# Designing a minibinder for a Bifidobacterium WhiB regulator

The target is a WhiB family transcriptional regulator from an unclassified Bifidobacterium, possibly a single domain of it.

Target sequence: MNITGNQGSRTPLCRQFPRRWADRLWGLDEELTGTRTGRELARAGALICRECPVRVVCLASAIVRKDRSGILGGLSWTMRKQVTRLAALDGLQPEGSERKRTMDFARWLAAHPDAVAKARSIESRNRAFRRTAEKAAKAEDGPEAEVRSAQSALF

Starting 79-residue minibinder: SIFFEIFFNNEDDVEEVIDILEDIADKMDGDELEKLLEFLFDLLHYAIENGYGWEIVLKLLSLIEKVDDKIEENEEDDN

The site is mostly helical. Binder helix 3 lies along the target stretch from Arg36 to Ile48, while binder helix 4 reaches target Phe17 and Pro18 in a loop and Arg20, Trp21, Arg24 and Leu25 in a helix. All structures and binding outcomes here are computed, not measured. Each trial edits the best binder so far, called the template, and is compared with it.

## Contacts along the target's Arg36 to Ile48 stretch

The first trial pairs F41I in helix 3 with W54T in helix 4, and is predicted to be very harmful. In the template, Phe41 rests on target Thr37, Glu40 and Leu41, and Trp54 covers target Ile3, Phe17 and Ile48. The variant has no reliable pose, and either lost ring could be responsible.

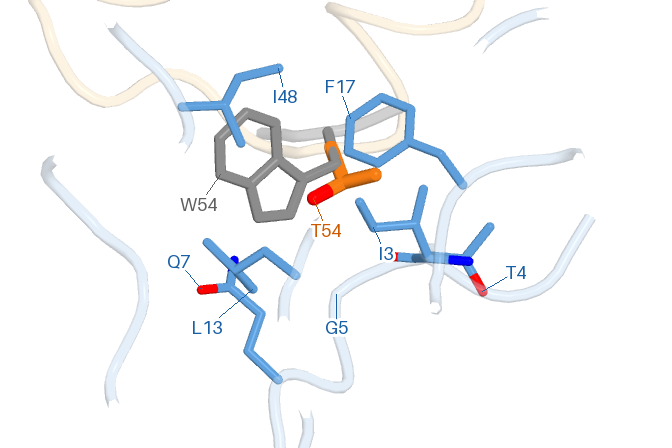
W54T overlaid on the template's pose near target Ile3, Phe17 and Ile48, with the old side chain gray, the new one orange and target residues blue. Each close-up shows one of several predicted models, with close polar atoms joined by dashes; the text counts only contacts that most of the models share.

With F41E and D68E, the modelled interface deteriorates sharply. Binder Asp68 only grazes target Thr37, whereas Phe41 has a real packing role. No clear binding mode remains, plausibly because a carboxylate replaces the ring beside the target's acidic Glu40.

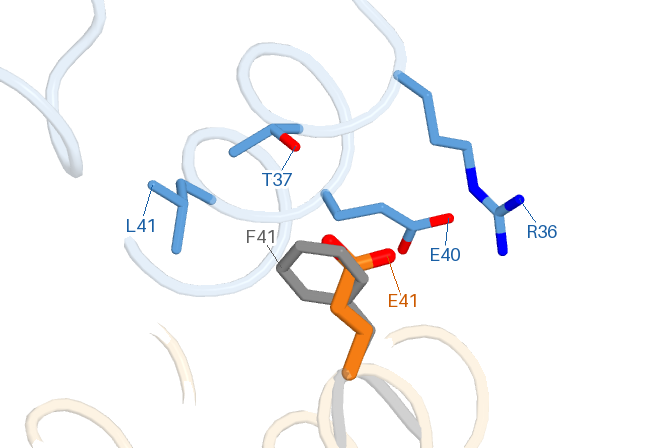
F41E overlaid on the template's pose beside target Thr37, Glu40 and Leu41.

I48T with E49D is expected to give a weaker binder. On helix 3, Ile48 sits against target Ala44, Leu47 and Ile48, and Glu49 leans on target Leu47. Both replacements offer this hydrophobic patch less carbon, which may be why the pose becomes uncertain.

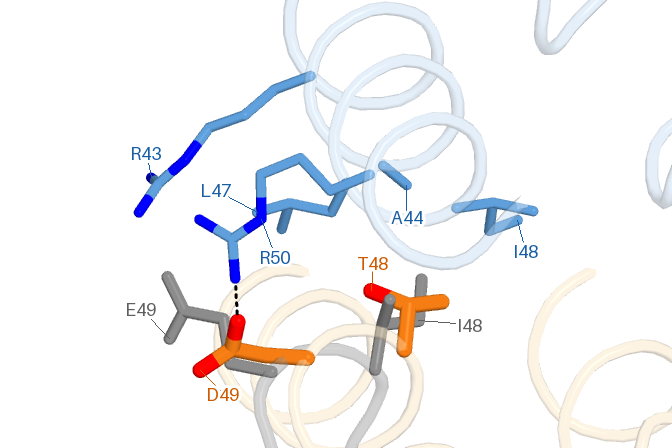
I48T and E49D near target Ala44, Leu47 and Ile48.

## Helix 4 and the target's Arg20 and Arg24

E55Y and E65D, both in helix 4, are together predicted to be harmful. Binder position 55 has no lasting target contact before or after. Asp65, like Glu65, forms salt bridges with target Arg20 and Arg24 and touches Trp21, so the contacts do not explain the decline.

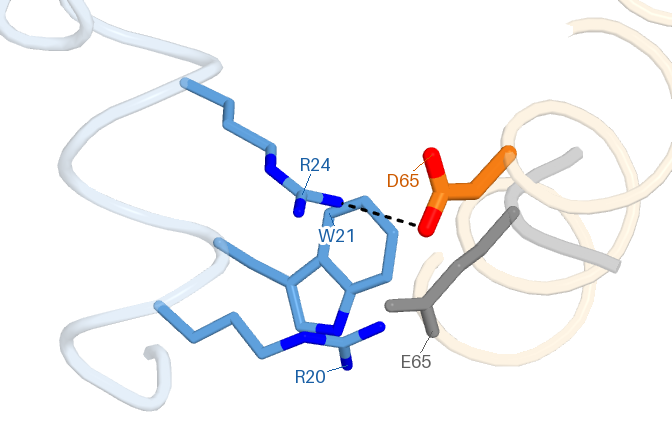
E65D with target Arg20, Trp21 and Arg24.

E65R alone is expected to make a much weaker binder. It puts a positive side chain where Glu65 paired with target Arg20 and Arg24, and the model can no longer place the binder reliably. Lost salt bridges and charge repulsion are the likely causes.

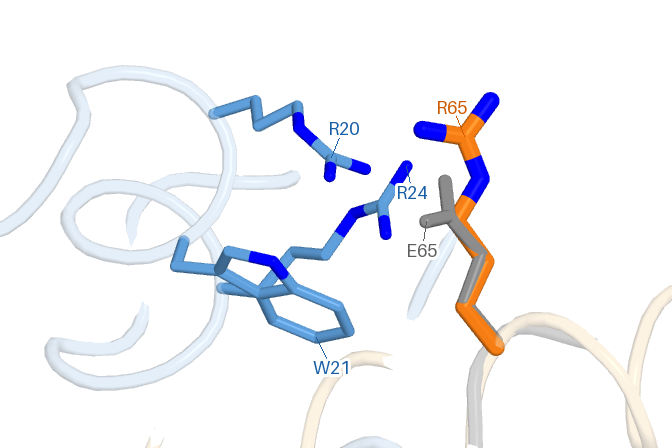
E65R overlaid on the template's pose by target Arg20, Trp21 and Arg24.

## Hydrophobic packing from both helices

The modelled interface deteriorates badly with L44A and E55M. Binder Leu44, in helix 3, meets target Ala44, while Glu55 has no stable partner on the target. The variant's placement is uncertain. Shrinking the leucine may leave a gap, though the two edits cannot be separated.

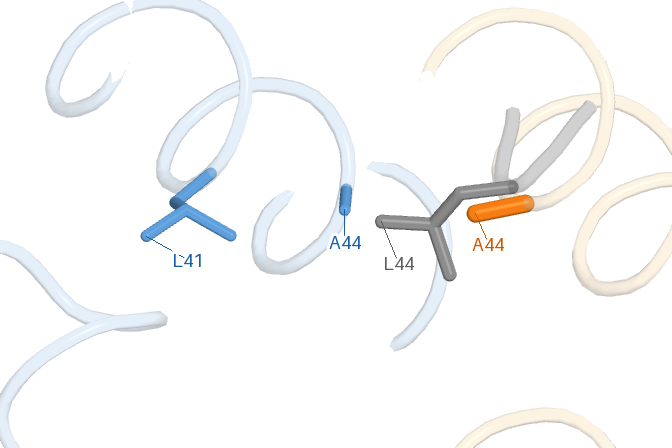
L44A near target Leu41 and Ala44.

Next, L58W and E65W in helix 4 are predicted to be harmful. Binder Leu58 packs against target Phe17 and Pro18, where tryptophan may be too bulky, and Trp65 cannot replace the glutamate's salt bridges. No dependable pose emerges.

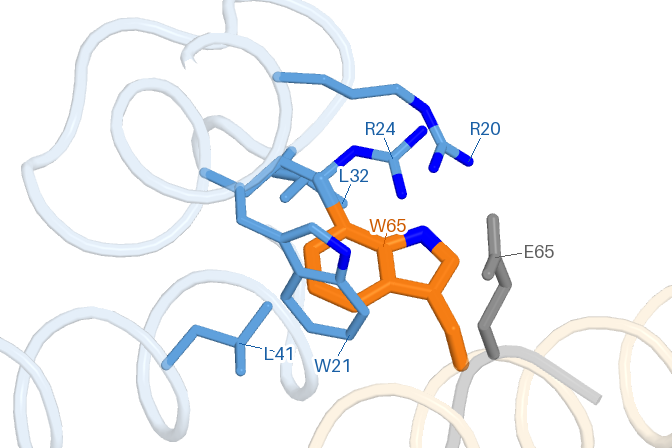
E65W near target Arg20, Trp21 and Arg24.

A much weaker binder is expected from L44Y with L61M. The template's Leu44 contacts target Ala44, and its Leu61, in helix 4, contacts target Trp21 and Leu25. The variant finds no settled position. Tyrosine may crowd the interface, or flexible methionine may fit less snugly than leucine.

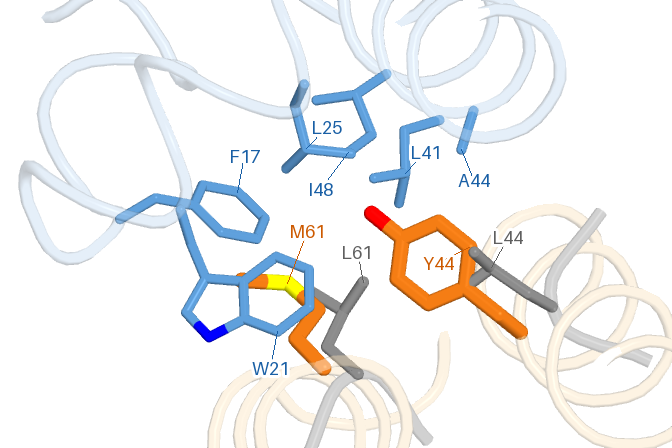
L44Y and L61M among target Trp21, Leu25, Leu41 and Ala44.

## Polar contacts at target Trp21 and Thr37

With G53S and S62E, the modelled interface improves, and this variant becomes the template. Binder position 53, in a loop, makes no consistent target contact either way. In helix 4, Ser62 only brushed target Trp21, but Glu62 packs against it, hydrogen bonds to it and forms a salt bridge with target Arg20. The longer, acidic side chain probably accounts for the gain, although it is not tested alone.

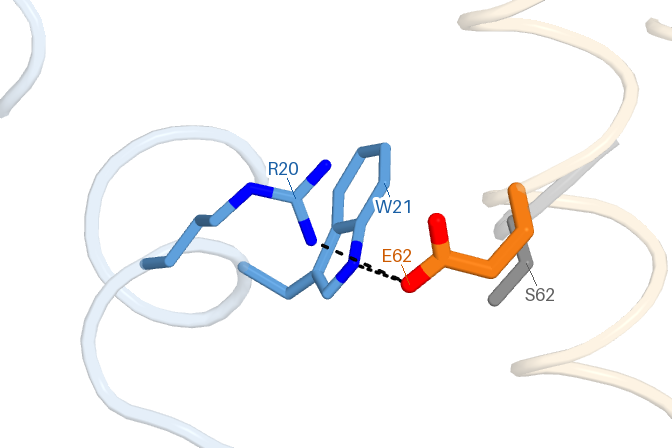
S62E beside target Arg20 and Trp21.

E49I with D68N is predicted to be very harmful. The pose shifts: binder position 49 leaves target Leu47 and merely skims Thr4 and Glu51, while position 68 trades its hydrogen bond to target Thr37 for packing on Thr37 and Glu40.

Binder Glu38 switches its salt bridge from target Arg36 to Arg43, Phe41 loses target Thr37, and His45 loses its hydrogen bond to the backbone of target Glu40. New packing by binder Leu37 on target Glu40 and by Phe41 on target Arg43 apparently does not compensate.

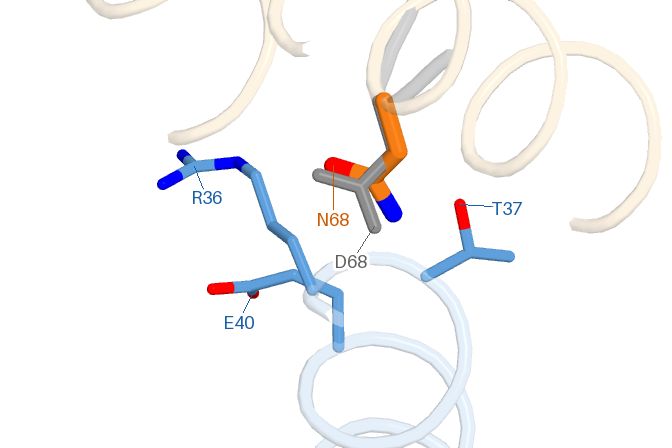
D68N near target Arg36, Thr37 and Glu40, with the old binder overlaid on the new pose.

Combining I48V and E62T is expected to weaken binding greatly. Valine offers less surface to target Ala44, Leu47 and Ile48, and threonine cannot form a salt bridge with target Arg20. Either loss could explain the lack of a trustworthy pose.

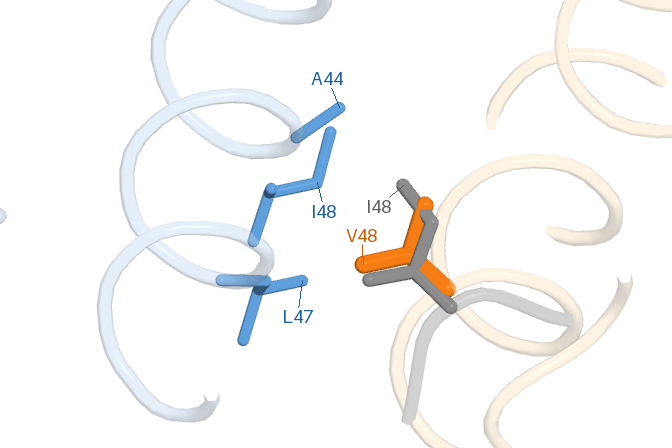
I48V facing target Ala44, Leu47 and Ile48.

On its own, E62I is predicted to be harmful. Isoleucine still packs against target Trp21 but gives up the hydrogen bond and the salt bridge to Arg20, and binder Leu58 loses touch with target Phe17. This suggests that position 62 needs its polar contacts as well as packing.

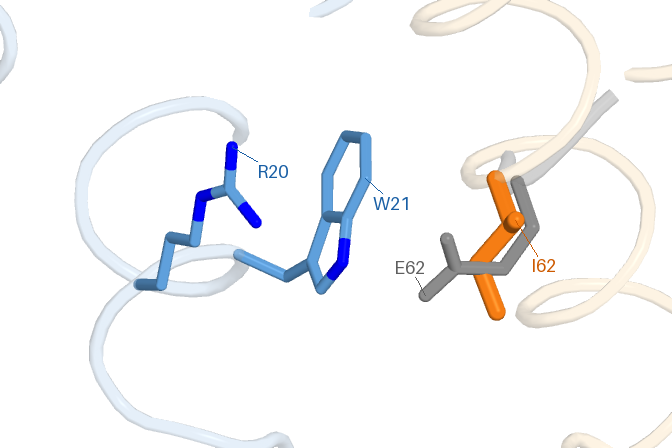
E62I beside target Arg20 and Trp21.

## The edges of the interface and the target's Phe17

E72K, in helix 4, is predicted to be helpful and joins the template. Neither glutamate nor lysine holds a contact with the target here, so the contacts leave the gain unexplained.

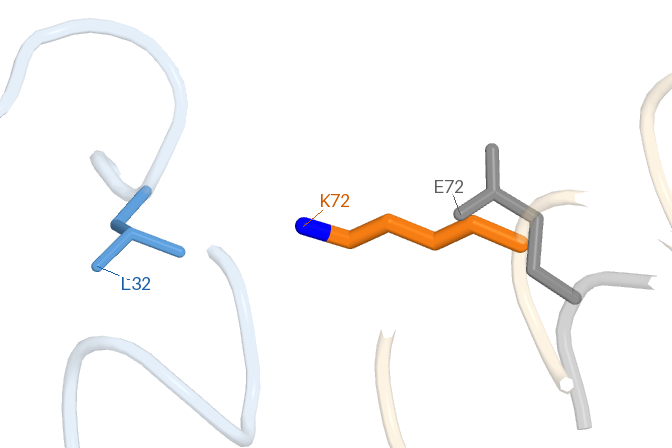
E72K with target Leu32.

E38S with W54T is expected to give a stronger binder, and both edits are carried forward. In helix 3, Glu38 formed a salt bridge with target Arg36 but lay close to the like-charged Glu40. Ser38 hydrogen bonds to Arg36 without that repulsion, although binder Glu34 also loses its salt bridge to Arg36.

Binder Thr54 gives up the tryptophan's contacts with target Ile3 and Ile48, keeps Phe17, and gains packing and a hydrogen bond with target Gln16. Neither edit can take sole credit. Since W54T is tolerated here, F41I is the likelier culprit in the first trial, though the template has changed since then.

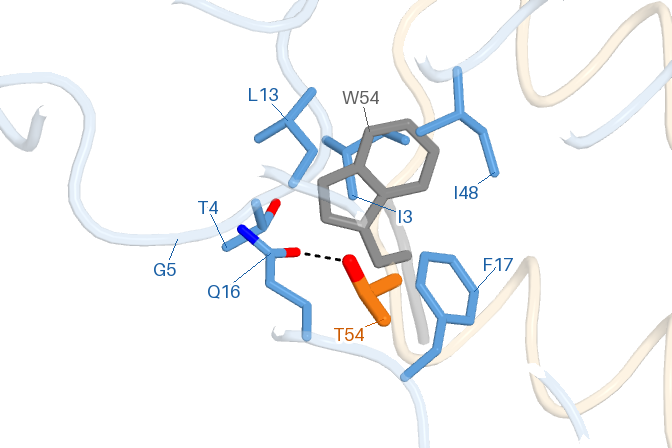
W54T near target Ile3, Gln16, Phe17 and Ile48.

K59R in helix 4 and N79Q at the binder's C-terminus are predicted to be harmless but bring no gain, so the template stays. Both edits are conservative, and neither position engages the target before or after.

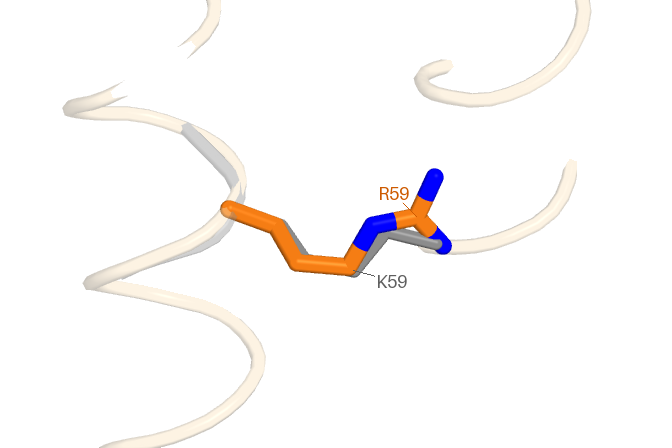
K59R, with no target residue close enough to draw.

Under F41G and L61Q, the modelled interface deteriorates severely. The template's Phe41 lies on target Arg36, Thr37 and Glu40, and its Leu61 on target Phe17, Trp21 and Leu25. Glycine removes the ring and may loosen the helix, while glutamine brings a polar group to a hydrophobic patch. No convincing pose is found.

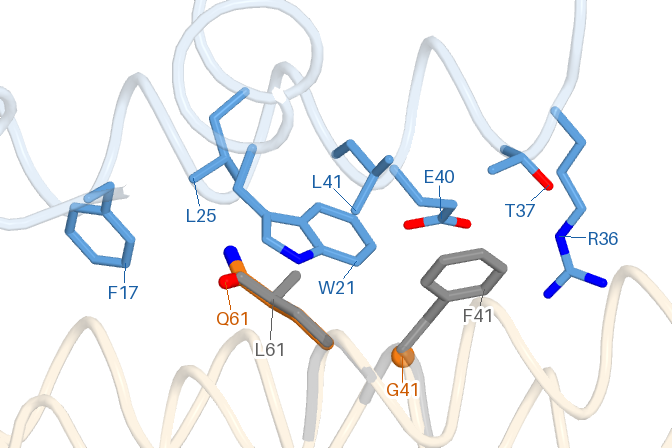
F41G and L61Q overlaid on the template's pose near target Phe17, Trp21, Leu25, Thr37 and Glu40.

Y52F, in the loop between helices 3 and 4, leaves the modelled interface essentially unchanged and is not kept. Either ring only just reaches target Ile3, so the hydroxyl appears to matter little.

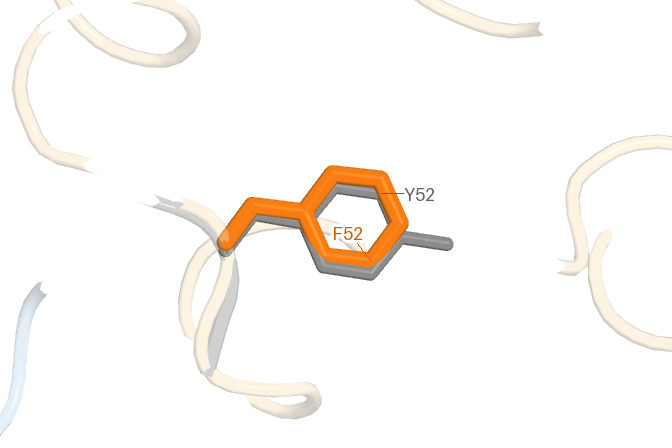
Y52F, with no target residue near enough to show.

## What the target asks of a binder

The best design carries E38S, G53S, W54T, S62E and E72K. Its interface is modelled with confidence, and it is expected to be a much stronger binder than the start.

Final sequence: SIFFEIFFNNEDDVEEVIDILEDIADKMDGDELEKLLSFLFDLLHYAIENGYSTEIVLKLLELIEKVDDKIKENEEDDN

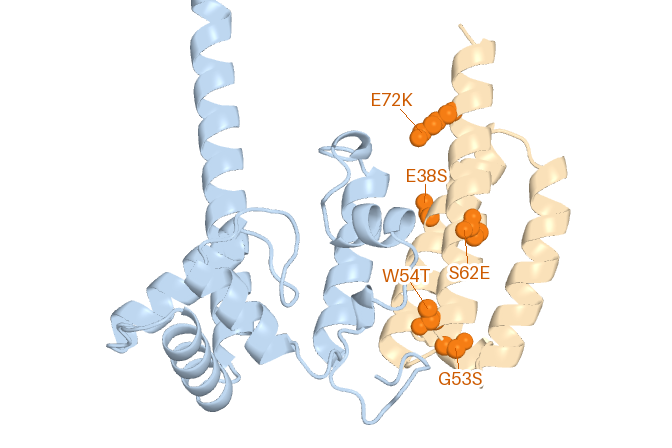
The final complex, with the target pale blue, the binder pale orange and side chains that differ from the start as orange spheres.

The predictions favor a hydrophobic center. Binder Phe41, Leu44 and Ile48 lie along the target helix around Ala44, flanked by His45, which hydrogen bonds to the backbone of target Glu40, and by Glu49 on target Leu47. Binder Val57, Leu58 and Leu61 together cover target Phe17, Pro18, Trp21 and Leu25. Every variant altering 41, 44, 48, 49, 58 or 61 fares worse, though always with a second edit present.

Single edits give the clearest support for glutamate at binder positions 62 and 65, facing the target's Arg20, Trp21 and Arg24. At the rim, the predictions favor short polar side chains: Ser38 for target Arg36, Thr54 for Gln16 and Asp68 for Thr37. They also prefer lysine to glutamate at binder position 72, for no evident reason.

They argue against a positive charge at binder position 65, a purely hydrophobic side chain at 62, acids close to target Glu40, and resizing or adding polarity to the central hydrophobic residues.